User: The target is a plant leucine-rich repeat-containing N-terminal plant-type domain-containing protein from Pentapetalae.

Target sequence: MWNNISGEIPVEIGNITSLELIFLSGNELTGAVPEQLGFLPNLRIMQIDDNKLSGPIPLSFANLNKTKHFHMNNNSLSGQIPAELSKLPNLIHLLLDNNNFSGILPPELSKTPNLTILYAFLFCPMCIVT

Starting minibinder: MYFKTLEDAIRYANEVMPEMAPGKHMRVAIERVEDEDDGEPLWDVQLEFRNDNGEIVDIVYRAPR

In silico complex, binder last:
């Protein structure tokens, strides 16, 4: 059920190495997604969708070898979608739509072995002409 | 729109983006489905283009091939 939880995701969550499930969907969370979430060796499901999170997807998320579901849609995440996510052996659902990502879909995502759903929301790369 | 590989589905979305949506946001939905005839995997691609207010201004989900 959605709640009115606010503030930032604490970086200390990365110390809870037994953690398998993160369900923070539909809250008022703000600030960056902590890279420390990528240090969770047993995480299977990350659902942080429908918040006010900002900043990039941390590159450390490429370490989440047990994670099947990345639900990060409906936030204010930015930057480029990391190509390194293609290395996740168990990733099935990658939901990144309704955010502020830029650039293209990393072509490397075609090599994600178990991926079945990919949602994204991207700003046109033609607008990054130098 | 259906592709036989995820590689082709992603390539298509990336090729359409610069041609159709300079200065706009593109929503990409790619889902694995089964071909009704032989059960082999197909990749369904849906593209929507939205303005700064989040309103859909174009939809691309079928192209002749």
């Amino acid at each position: 059920m959605w709640n009115n939880i606010s503030g930032e995701i604490p970086v200390e969550i990365g110390n809870i190495t037994s953690l398998e499930l993160i369900f923070l969907s539909g809250n008022e969370l703000t600030g960056a997604v902590p890279e420390q979430l990528g240090f969770l060796p047993n995480l299977r499901i990350m659902q942080i969708d429908d918040n006010k999170l900002s900043g990039p997807i941390p590159l450390s998320f490429a370490n989440l070898n047990k994670t099947k579901h990345f639900h990060m849609n409906n936030n204010s995440l930015s930057g480029q979608i990391p190509a390194e996510l293609s290395k996740l052996p168990n990733l099935i659902h990658l939901l990144l739509d309704n955010n502020n990502f830029s650039g293209i879909l990393p072509p490397e995502l075609s090599k994600t072995p178990n991926l079945t759903i990919l949602y994204a929301f991207l700003f046109c790369p033609m607008c990054i002409v130098t | 729109m259906y592709f036989k590989t995820l590689e082709d589905a992603i390539r298509y979305a990336n090729e359409v983006m610069p041609e159709m949506a300079p200065g706009k946001h593109m929503r990409v939905a790619i889902e694995r489905v089964e071909d009704e005839d032989d059960g082999e995997p197909l990749w369904d691609v849906q593209l929507e283009f939205r303005n700064d207010n989040g309103e859909i201004v174009d939809i691309v989900y079928r192209a002749p091939r």

Model: All structures and effects here are model predictions, with no binding measurements behind them.

User: What happens with binder mutations A to K at position 13, A to Q at 21 and V to I at 28?

Model: A13 grazes target L105, A21 has no stable contact, and V28 meets L105 while pairing backbones with target A120. The modelled interface deteriorates sharply, leaving no reliable pose. Larger side chains may crowd L105.

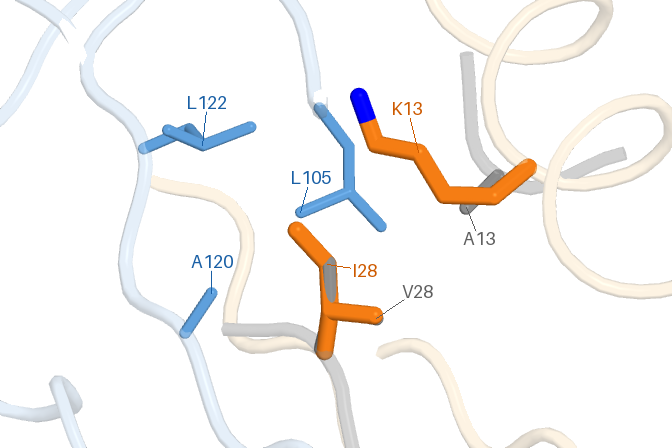
V to I at 28 and A to K at 13 near target L105 and A120, with old side chains gray, new ones orange and target residues blue. Dashes in these pictures mark polar contacts in a single prediction; a bond that most other predictions lack is treated as absent in the text.

User: And P to L at position 18 with E to V at 31?

Model: P18 brushes target C124; E31 contacts target I117 and hydrogen-bonds to Y119. The pair is predicted to be neutral, and is not kept. L18 reaches target I104 and C127, while V31 retains both neighbours without the hydrogen bond, which may be dispensable or compensated.

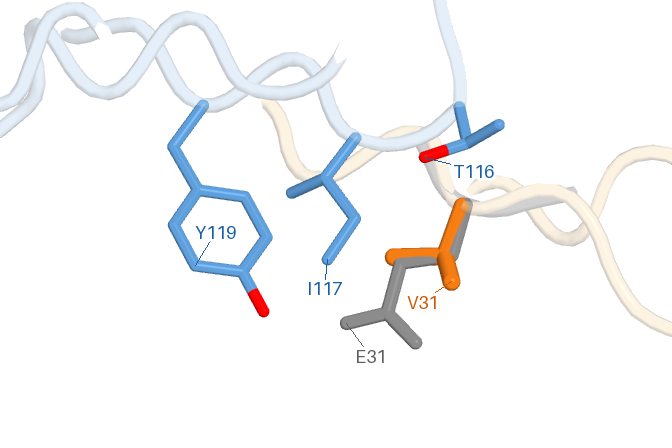
E to V at 31 beside target I117 and Y119.

User: What about I to E at position 30 and W to L at 43?

Model: I30 pairs backbones with target L118 and rests against it; W43 touches target T116. This variant is far less likely to bind, by the model, and has no dependable placement. A charge beside the nonpolar L118 could be costly.

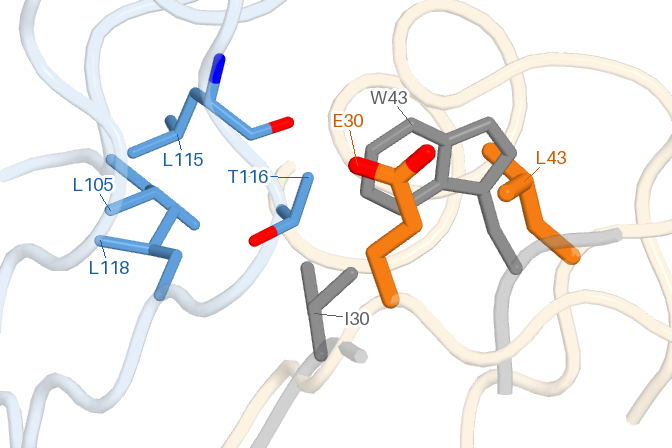
I to E at 30 and W to L at 43 near target T116 and L118.

User: I to W at position 10, I to Y at 30, E to W at 31 and W to L at 43?

Model: I10 nestles among target L105, L109, S110 and L118; the others line target residues 116 to 119. The set is predicted to be severely damaging, with no credible docking. The aromatic rings may not fit.

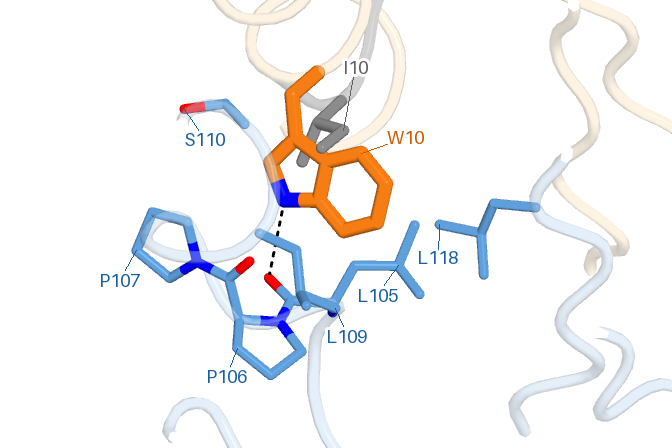
I to W at 10 among target L105, L109, S110 and L118.

User: A to S at position 13, W to Y at 43 and R to Y at 50?

Model: A13 skims target L105, W43 meets T116 and R50 lies against F121. The modelled interface is essentially unchanged, so the parent sequence stays. S13 and Y50 keep those partners, possibly explaining the tolerance, though Y43 only brushes target L115 and E31 loses target I117.

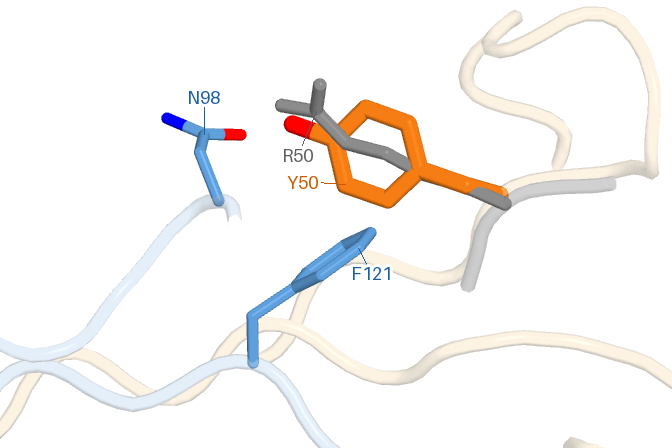
R to Y at 50 near target N98 and F121.

User: How about I to L at position 30, R to N at 32 and W to S at 43?

Model: I30 and R32 pair backbones with target L118 and T116, and W43 also touches T116. These mutations are expected to hurt badly, and no trustworthy pose emerges. The strand pairing may need support from side-chain packing.

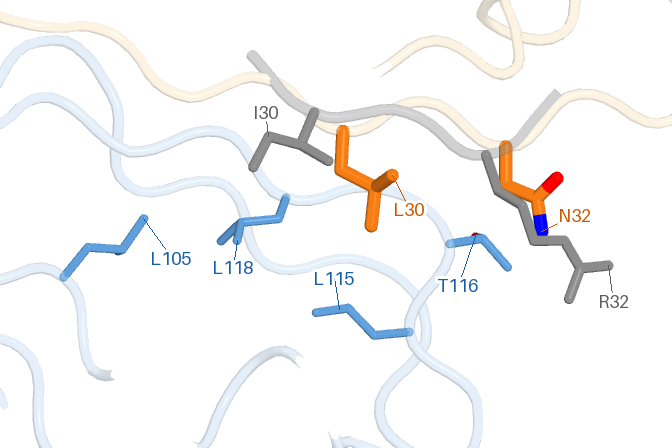
I to L at 30 and R to N at 32 beside target T116 and L118.

User: M to W at position 17, P to M at 22, R to H at 27 and E to W at 31?

Model: On the target, M17 contacts L122 and C124, P22 grazes C127, R27 salt-bridges D97, and E31 hydrogen-bonds to Y119. The variant is predicted to be strongly deleterious. W17 spreads onto target G103, I104 and F123, but M22 has no stable partner, H27 replaces the salt bridge with a hydrogen bond, and W31 loses Y119. Those losses may outweigh the added packing.

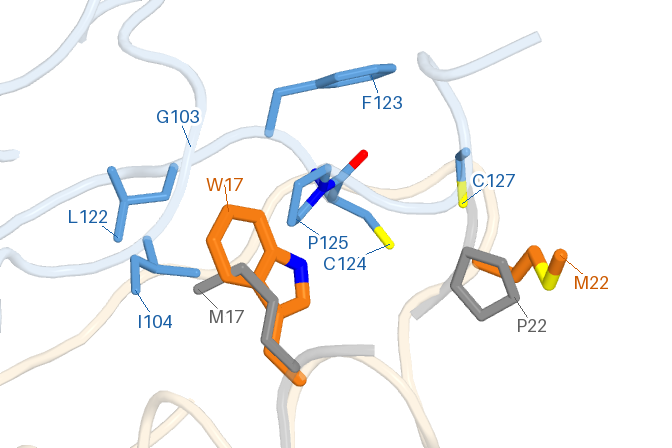
M to W at 17 and P to M at 22 near target I104, C124 and C127.

User: E to I at position 7 with I to M at 10?

Model: Both original residues touch target S110, and I10 also meets the target's leucines. The modelled interface deteriorates. I7 retains S110, while M10 trades target L118 for P107. Flexible methionine may fill this patch less well than branched isoleucine.

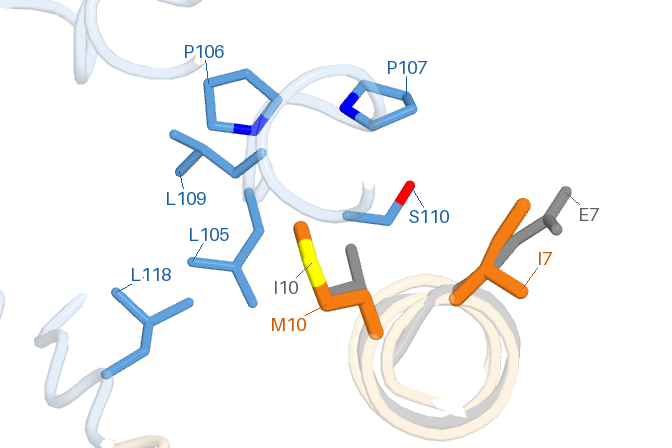
I to M at 10 and E to I at 7 near target P107, S110 and L118.

User: R to Y at position 50 with Y to D at 61?

Model: R50 leans on target F121; Y61 has no lasting contact. The pair is predicted to be beneficial and enters the parent sequence. Y50 keeps F121, a plausible aromatic partner, D61 stays off the interface, and W43 gains target L115. Since Y50 also appears in a neutral variant, it cannot take sole credit.

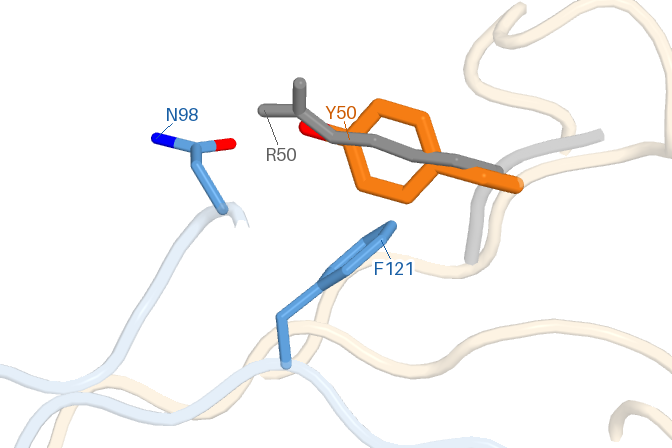
R to Y at 50 beside target N98 and F121.

User: M to W at position 17, H to V at 25 and I to W at 30?

Model: M17 touches target I104, L122 and C124, H25 target F121 and F123, and I30 target L118. By the model, binding becomes much less likely, with no reliable pose. Crowding or lost aromatic packing could be responsible.

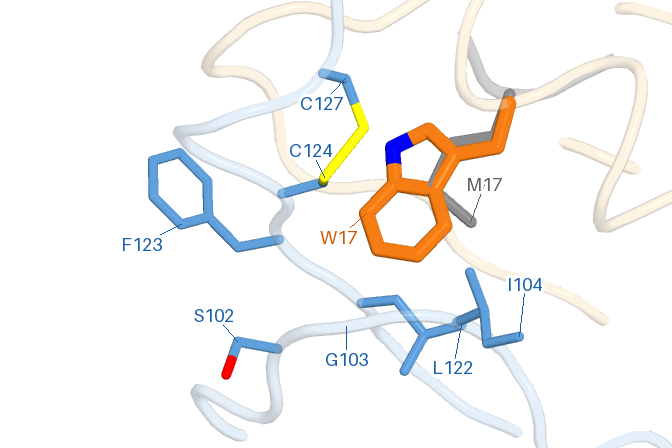
M to W at 17 near target I104, L122 and C124.

User: P to A at position 18, P to K at 22, I to L at 56 and A to P at 63?

Model: P18 contacts target C127, P22 skims C127 and I128, and the others lack stable contacts. The modelled interface improves, making this the parent sequence. A18 lightly touches target C127 and I128, K22 brushes target P125, and W43 loses target L115. These contacts do not explain the gain.

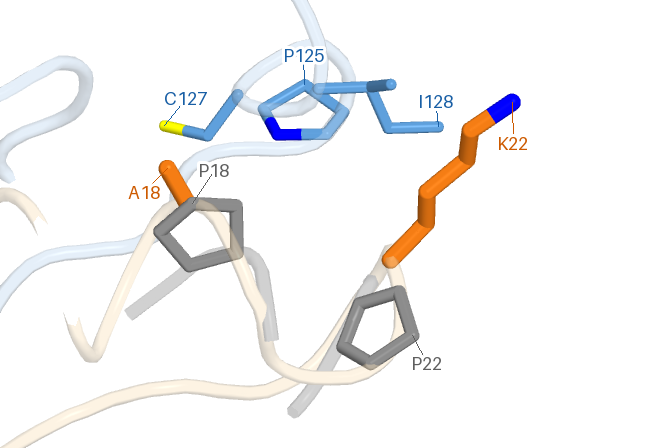
P to K at 22 and P to A at 18 near target P125, C127 and I128.

User: What of E to K at position 7 and I to N at 30?

Model: E7 now only grazes target S110, while I30 lies along target L118. The pair is expected to hurt. K7 still grazes S110 and N30 adds a hydrogen bond to L118's backbone, but V28 and E31 lose target L105 and I117. A polar amide may suit this greasy patch poorly.

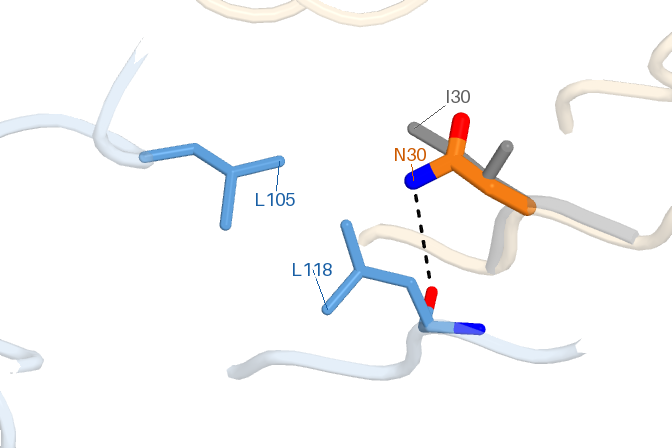
I to N at 30 beside target L105 and L118.

User: L to I at position 6, E to D at 7, I to P at 10 and A to V at 29?

Model: L6, E7 and I10 gather around target S110, and A29 touches target Y119. The result is predicted to be highly damaging. P10 and V29 maintain contact, but I6 and D7 disengage, and V28 and E31 lose packing. Proline may distort the binder's helix.

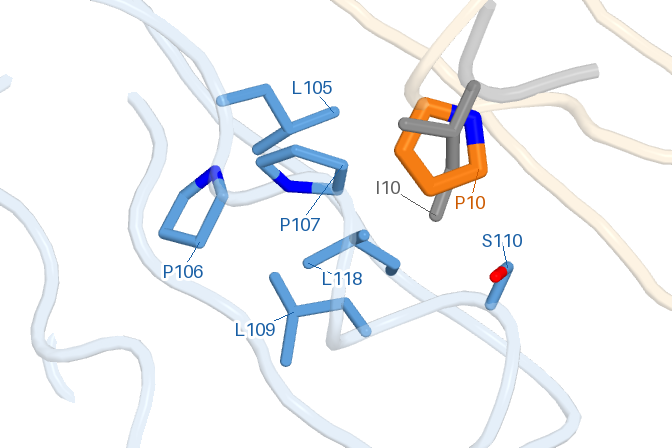
I to P at 10 among target L105, P107, L109 and S110.

User: I to E at position 10, V to R at 28 and A to K at 29?

Model: I10 and V28 share target L105, and A29 meets target Y119. The modelled interface deteriorates drastically, with no convincing placement. Burying charges against these largely nonpolar residues is probably unfavorable.

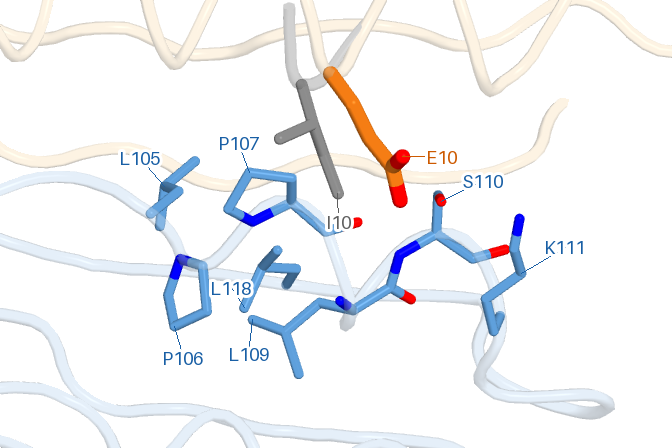
I to E at 10, overlaid on the parent's pose, near target L105, L109 and S110.

User: L to G at position 6, N to L at 14, M to F at 17 and K to Y at 24?

Model: On the target, L6 touches S110, N14 hydrogen-bonds to L105's backbone, M17 meets I104, L122 and C124, and K24 skims residues 122 to 124. The combination is predicted to be very deleterious. F17 adds target G103 and Y24 pairs backbones with C124, but G6 loses contact, L14 lacks the hydrogen bond, and I10 and V28 leave L105. The helix may be less well anchored.

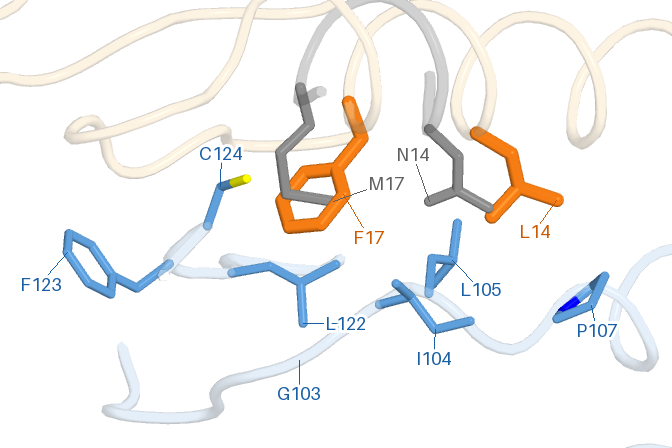
M to F at 17 and N to L at 14 near target I104, L105 and L122.

User: L to N at position 47, F to I at 49 and V to I at 57?

Model: None of the original residues consistently touches the target. The variant is predicted to be advantageous and becomes the parent sequence. The replacements make no stable contacts either, and E31 loses target I117, so the interface offers no explanation.

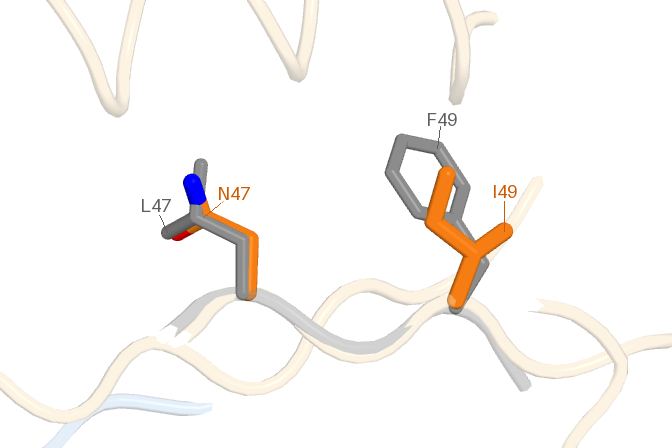
L to N at 47 and F to I at 49, with no target residue close enough to show.

User: Which design is best overall, and what does this target want?

Model: The latest parent sequence, with a confidently modelled interface, is predicted to be far more likely to bind than the start. It carries A18, K22, N47, I49, Y50, L56, I57, D61 and P63: MYFKTLEDAIRYANEVMAEMAKGKHMRVAIERVEDEDDGEPLWDVQNEIYNDNGELIDIVDRPPR

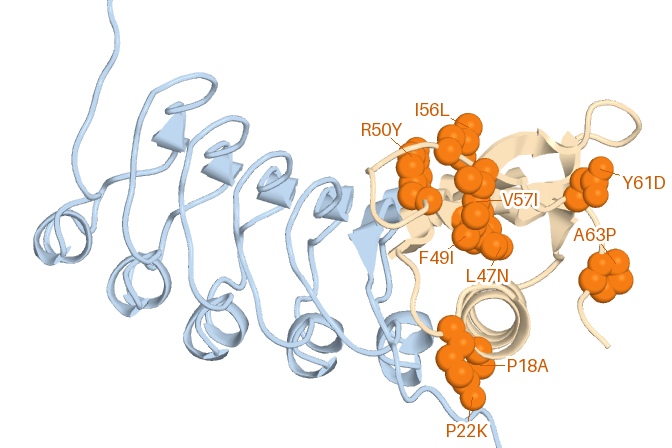
The final complex, with the target pale blue, the binder pale orange and mutated side chains as orange spheres.

The predictions favor a binder strand whose positions 26, 28, 30 and 32 pair backbones with target L122, A120, L118 and T116. Beside the target's leucines, they favor branched, nonpolar I10, V28 and I30, with L6 and M17 packing along the helix. They also favor keeping N14's amide for the backbone of target L105, R27's positive charge for target D97, and the rings of H25 and Y50 against target F121.

Variants placing charge, large rings, proline or a polar amide in the nonpolar trio fare poorly in the model, as do even those with conservative swaps there. Positions 31 and 43 tolerate some change, and the predicted gains come from mutations at the rim or away from the target. Because every variant combines mutations, these single-position preferences remain inferences.